The target is a bacterial NTP pyrophosphohydrolase.

Target sequence: MEENYIKRIRSLVGNEYIMVNATAVVIVNDSGEVLLEKRSDNNLWGLPGGLMELNETIKEAAIREVKEETNLDVCLTRFIGVFSNPFMRWKELDYAKVFTFAFTAKVIGGELKINDHESLEMKYFAYEELPPLHSIDTIEIIEQYYNFNKIMIEGEIYDG

Starting binder sequence: MEKRIYNLKREGKEYILEFTRIGEDDGIVKLYKVSEDGKSKKLVLQTEIRDDEALEYFIRRVDR

All the structures and changes in binding described here come from prediction, not from measurement.

Trial 1 makes two replacements in the binder, Q to N at position 46 and R to M at position 64. With these, its predicted hold on the target loosens greatly. N46, on the fourth strand, keeps the glutamine's contact with target L44 and its backbone hydrogen bonding with target L133. At the binder's C-terminus, M64 still lies against target G155 and E156, but gives up arginine's salt bridge to E156 and hydrogen bond to the E154 backbone. Those losses are the likelier cause, though the replacements are not tested separately. The starting design remains the template, the best design so far and the one each trial modifies.

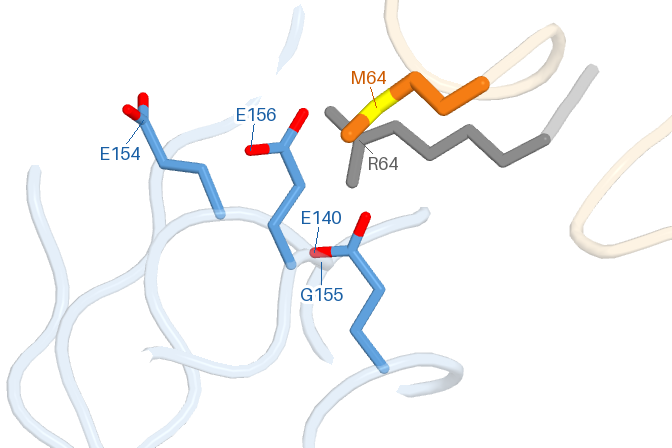
R to M at binder position 64 near target E154, G155 and E156, with the old side chain gray, the new one orange and target residues blue. Dashes in these pictures mark polar contacts in a single prediction; some don't hold up in repeat predictions, and the text doesn't count them.

Trial 2 changes R to F at position 64. Following this replacement, the binder is predicted to bind more weakly. Phenylalanine finds no lasting partner where arginine engaged target E154, G155 and E156, and nearby binder R61 loses a hydrogen bond to target S84. This acidic loop appears to suit a positive hydrogen-bond donor better than a nonpolar ring. The template keeps R64.

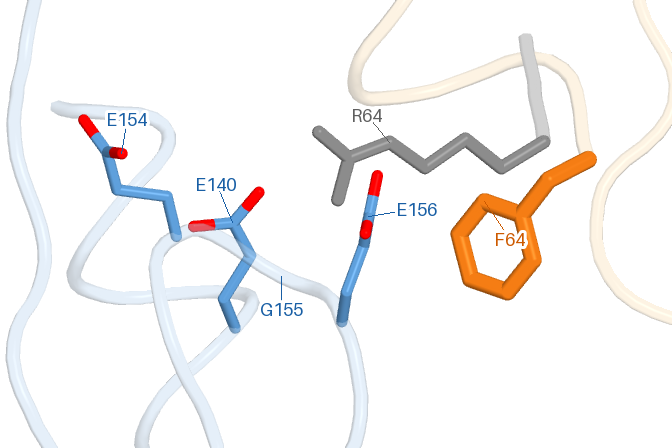
R to F at binder position 64, with target E140, E154, G155 and E156.

Trial 3 changes E to Y at position 11, and the resulting binder is a stronger predicted hit than the template. The glutamate in this binder loop only grazed target F148, whereas tyrosine rests against it. An aromatic partner for that ring, and one less negative charge near target E143, plausibly outweigh the hydrogen bonds lost elsewhere, from binder E48 to target R89 and binder D51 to target Y17. Y11 joins the template.

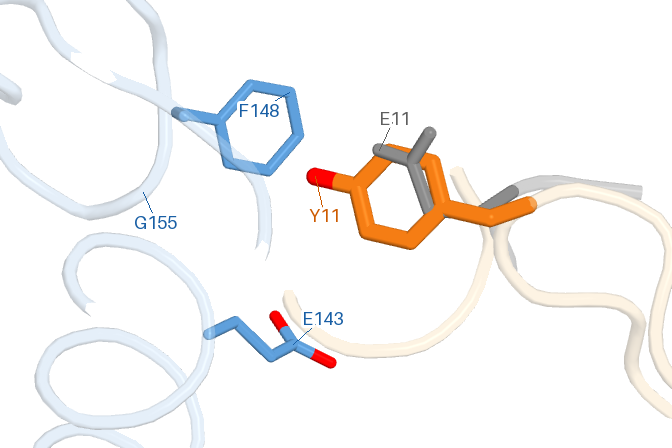
E to Y at binder position 11, with target E143, F148 and G155.

Trial 4 changes L to F at position 43. With this replacement, the predicted hold is essentially unchanged. Both side chains reach from the binder's fourth strand to target P132, and the ring picks up no further partner. The proline seems equally well served by either nonpolar group. The template keeps L43.

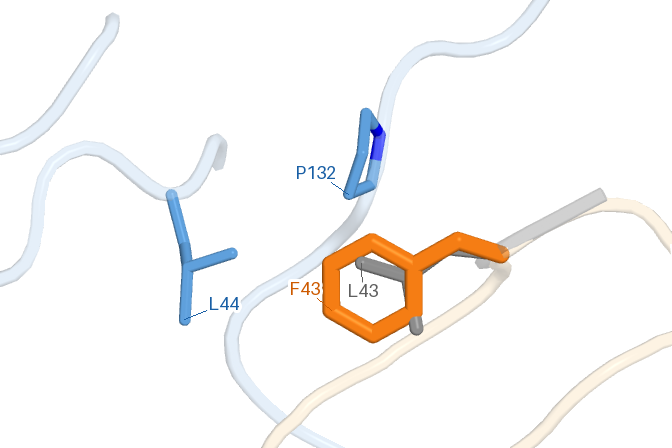
L to F at binder position 43, with target L44 and P132.

Trial 5 changes K to R at position 42. Following this, the binder is expected to bind about as strongly as before. Lysine donates a hydrogen bond to the backbone of target L130, and arginine does the same. Either long, positive side chain can evidently reach that backbone, and K42 stays.

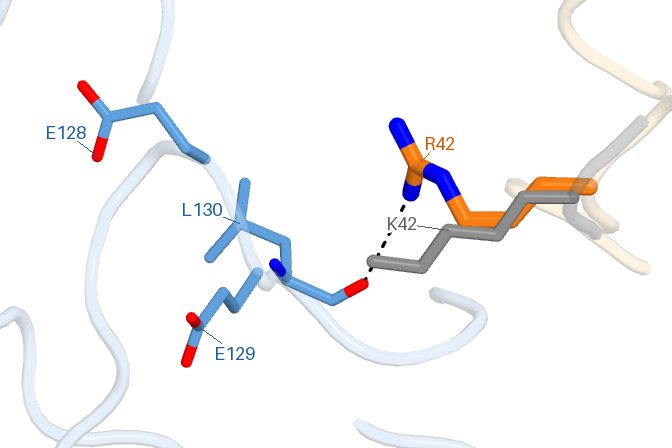
K to R at binder position 42, with target E128, E129 and L130.

Trial 6 changes R to N at position 10 and E to D at position 48, giving a weaker predicted hit than the template. R10, on the binder's first strand, formed a salt bridge with E143 on a target helix, while the short, neutral asparagine makes no lasting contact. D48, on the fourth strand, preserves the glutamate's packing and salt bridge with target R89. The contacts therefore point toward position 10, without proving it responsible. Neither replacement is kept.

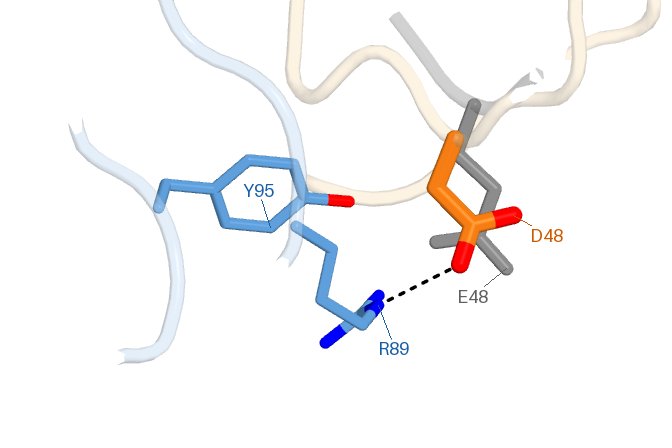
E to D at binder position 48, with target R89 and Y95.

Trial 7 changes R to V at position 10. With this alone, the modelled hold loosens sharply. Valine cannot form the salt bridge with target E143 and makes no steady contact of its own. Binder T47 also loses its hydrogen bond to the target H134 backbone, and binder R61 its contact with target I136, and gains elsewhere fail to compensate. Both the lost charge and valine's short reach may contribute. R10 stays.

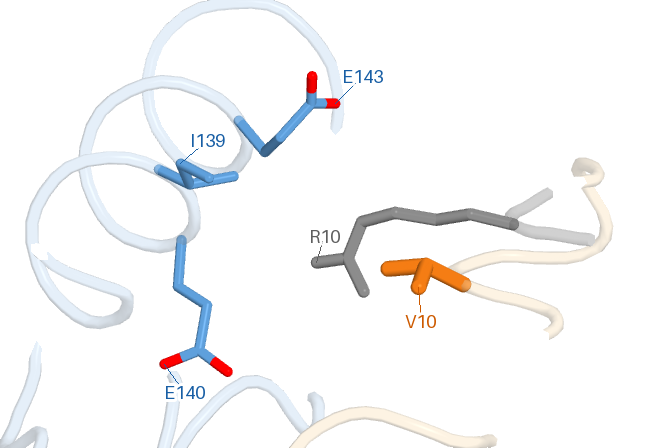
R to V at binder position 10, with target I139, E140 and E143.

Trial 8 changes R to K at position 10 and L to I at position 43. Following these, predicted binding is weaker. Isoleucine covers target P132 as leucine did. Lysine keeps the positive charge but pairs with target E140 instead of E143, while binder R64 loses its contacts with target G155. Charge alone may not reproduce what arginine does here, although the isoleucine could share in the loss. The template is unchanged.

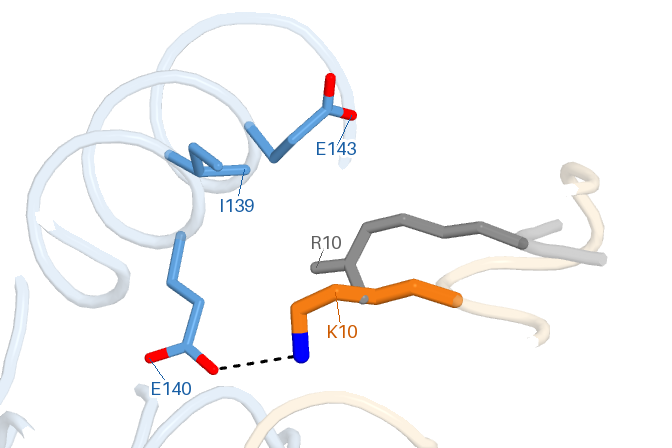
R to K at binder position 10, with target I139, E140 and E143.

Trial 9 changes L to F at position 31 and E to Y at position 48, and this binder is predicted to be a hit comparable to the template. L31, on the third strand, only brushed target I139, and F31 has no regular contact. Y48 gives up the salt bridge to target R89 but still lies against that residue, and adds packing and a hydrogen bond with target Y95. These gains may offset the lost charge pair. Neither replacement is adopted.

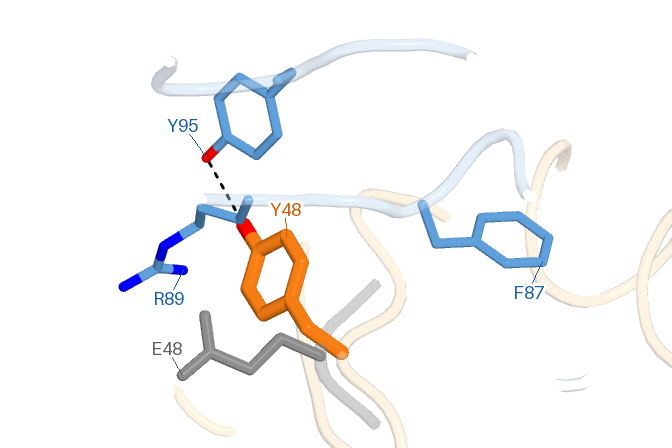
E to Y at binder position 48, with target F87, R89 and Y95.

Trial 10 changes R to L at position 10 and A to K at position 54. With both, the predicted hold is about the same. Leucine loses the salt bridge to target E143 and only skims target I136 and I139. On the binder's helix, K54 retains alanine's contact with target F87 and also reaches target Y17. That contact may compensate, or leucine may fit position 10 better than valine. The pair cannot distinguish these readings, but it shows that the salt bridge is not always essential. The template stays as it is.

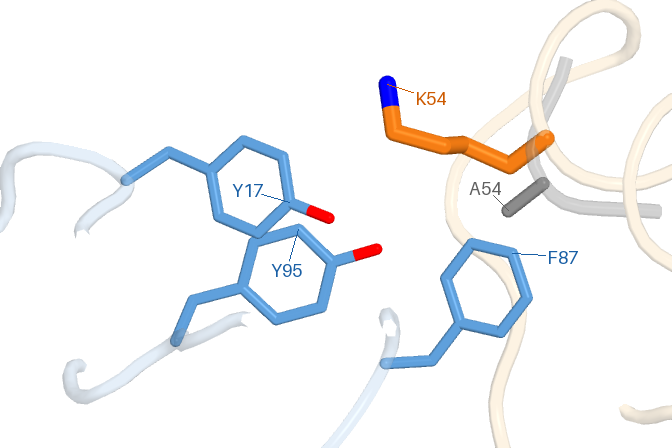
A to K at binder position 54, with target Y17, F87 and Y95.

Trial 11 changes F to M at position 58. Following this, the binder is predicted to bind much as before. Methionine takes over the ring's contact from the binder's helix to target I136, suggesting that nonpolar bulk matters more here than aromaticity. Elsewhere, binder L45 gains contact with target H134 and binder R64 loses its salt bridge to target E156. F58 is retained.

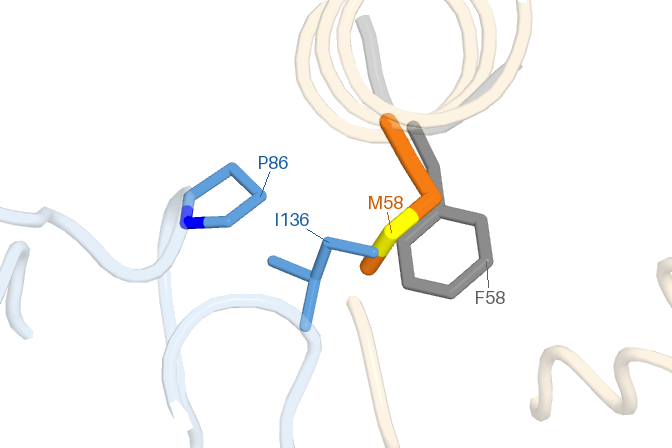
F to M at binder position 58, with target P86 and I136.

Trial 12 changes L to R at position 31, yielding a predicted hit on a par with the template. Leucine was only marginally in contact with target I139, and arginine is just as marginal with I136 and I139. A position this lightly engaged can apparently take a very different side chain. L31 stays.

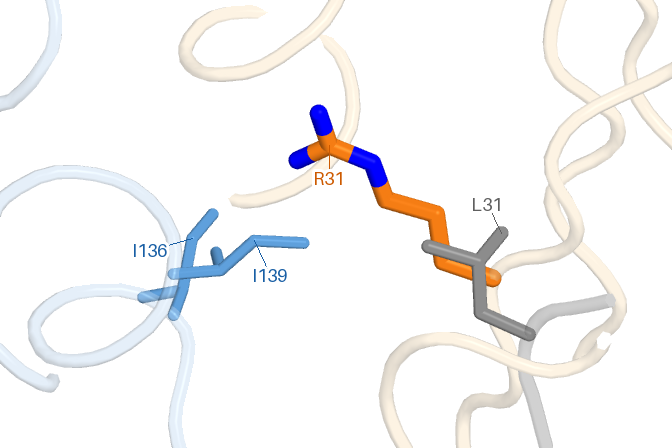
L to R at binder position 31, with target I136 and I139.

Trial 13 changes R to H at position 10 and R to Q at position 64. With these replacements, the computed hold loosens greatly. H10 has no stable contact in place of the salt bridge to target E143. Q64 touches target E156, but loses the salt bridge to it and the hydrogen bonds to the E154 and G155 backbone. Removing two positive groups from this acidic surface probably explains the drop, though their shares are unknown. Both arginines remain in the template.

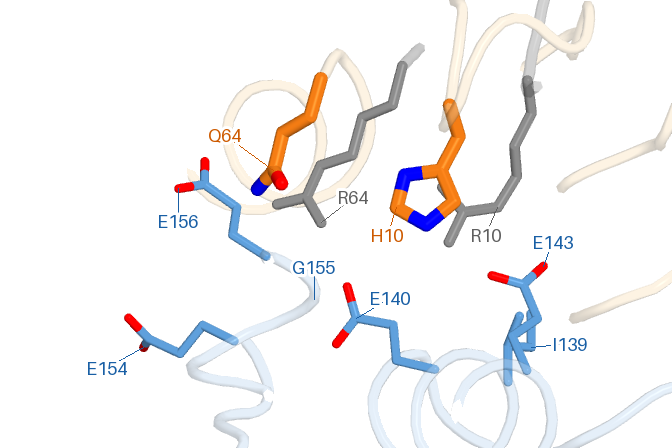
R to Q at binder position 64 and R to H at position 10, with target E140, E143, E154, G155 and E156.

Trial 14 changes Y to F at position 11. Following this, predicted binding is about as strong as before. Phenylalanine meets target F148 just as tyrosine does. Since the two differ only by a hydroxyl, the ring is probably the useful part. The template keeps Y11.

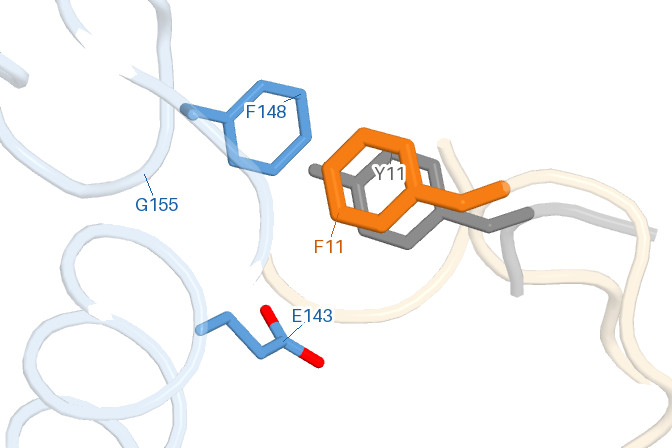
Y to F at binder position 11, with target E143, F148 and G155.

Trial 15 changes R to I at position 50, and the binder is expected to be a similar hit to the template. Arginine in this binder loop lay against target Y95, and isoleucine touches both Y95 and F87. These rings accept a nonpolar neighbor, but the extra contact brings no clear benefit. R50 is kept.

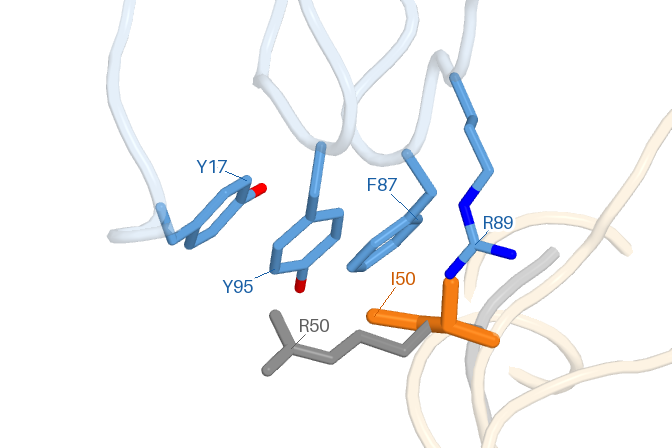
R to I at binder position 50, with target Y17, F87, R89 and Y95.

Trial 16 changes R to K at position 10 and K to N at position 42. With the pair, the predicted hold loosens. K10 again trades target E143 for E140. N42, presumably too short, loses lysine's hydrogen bond to the target L130 backbone. Either could be costly, although both designs containing K10 fall below the template, which casts suspicion on that lysine. Neither replacement is carried forward.

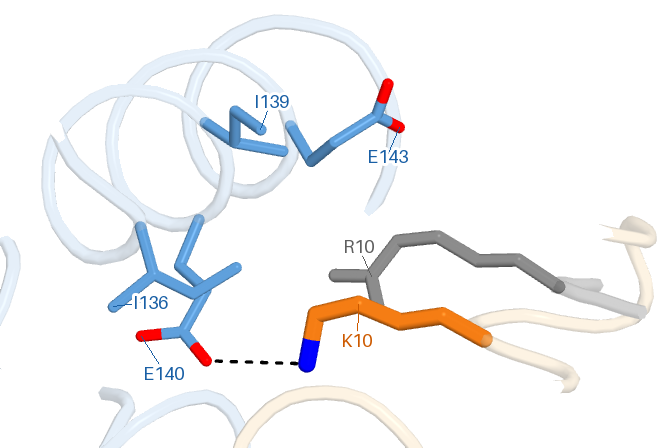
R to K at binder position 10, with target I136, I139, E140 and E143.

Trial 17 changes Y to D at position 11. Following this, the binder is predicted to bind more weakly. The ring contact with target F148 disappears, and a negative charge now sits close to target E143. Binder R64 also pairs with E143, leaving its contacts with the target's E154 to E156 loop. Lost packing and charge repulsion would fit the earlier benefit of replacing glutamate here. Y11 stays.

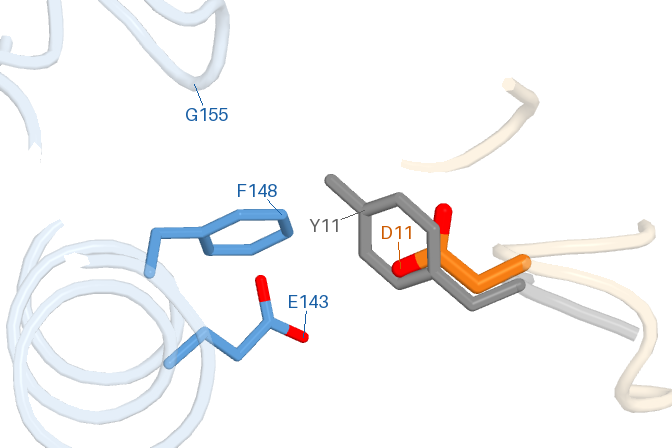
Y to D at binder position 11, with target E143, F148 and G155.

Trial 18 changes A to G at position 54 and Y to W at position 57, producing a stronger predicted hit than the template. Both sit on the binder's helix. Tyrosine touched target P86 and formed a hydrogen bond with target S84. Tryptophan gives up that bond but spreads across target N85, P86, F87 and I136, while glycine hardly reaches F87, which alanine had contacted. The broader ring probably supplies the gain, perhaps using room left by glycine, but neither is tested alone. Both enter the template.

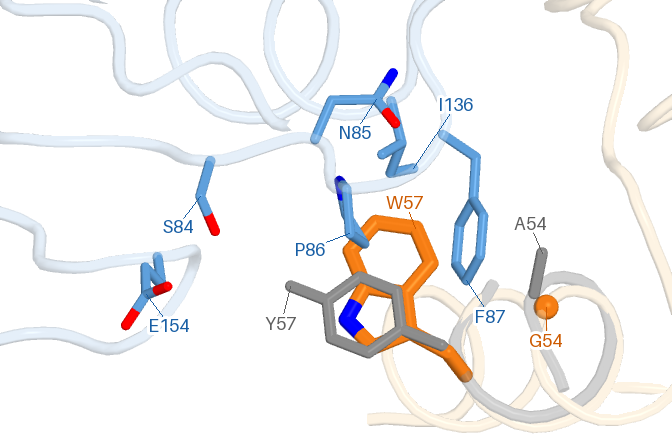
Y to W at binder position 57 and A to G at position 54, with target S84, N85, P86, F87 and I136.

Trial 19 changes E to D at position 48 and R to P at position 50. With these, the predicted hold tightens. D48 keeps the salt bridge to target R89 and now nestles against R89 and Y95. P50 adds target F87 to the Y95 contact that arginine made. Binder I49 also reaches F87, while binder F58 leaves target I136. Proline may stiffen the loop in a close-fitting shape, since isoleucine touched the same rings without benefit, but the credit belongs to the pair. Both replacements are kept.

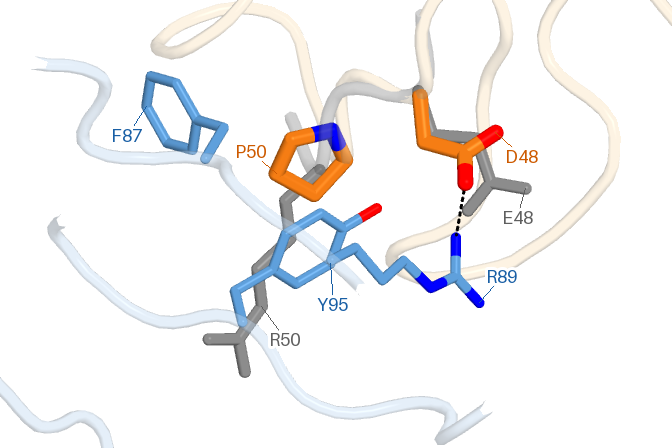
E to D at binder position 48 and R to P at position 50, with target F87, R89 and Y95.

This design, carrying Y11, D48, P50, G54 and W57, is the best overall. It is predicted to bind far more strongly than the starting design, and its interface is modelled with confidence.

Final binder sequence: MEKRIYNLKRYGKEYILEFTRIGEDDGIVKLYKVSEDGKSKKLVLQTDIPDDEGLEWFIRRVDR

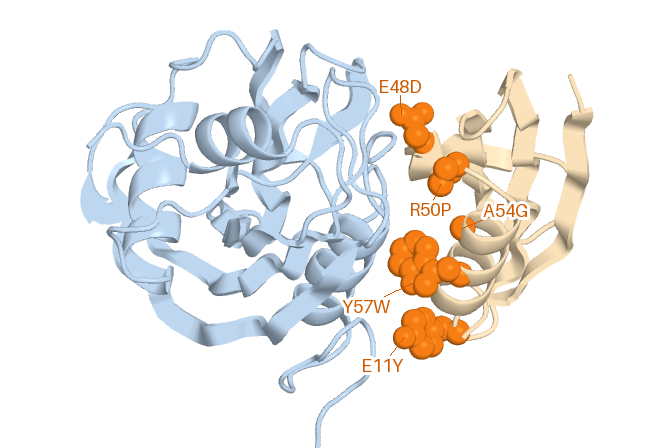
The final complex, with the target pale blue, the binder pale orange and side chains that differ from the start shown as orange spheres.

The predictions favor a binder whose fourth strand pairs with the target backbone at L133 through positions 44 and 46, with nonpolar side chains at 43 against target P132 and at 45 against target I136 and I139. They favor an aromatic ring at binder position 11 for target F148, and W57 together with G54 at the target's N85 to F87 stretch. Binder D48 with P50 suits target F87, R89 and Y95, and binder D26 also pairs with R89.

For the acidic surface of target E140, E143 and E156, the predictions favor keeping binder R10, R61 and R64, although R61 itself is never varied. Lysine and arginine serve equally at position 42, and position 31 appears tolerant. The choices to avoid are an acidic residue at 11, an uncharged residue at 64 and valine at 10, where even lysine looks a doubtful substitute for arginine.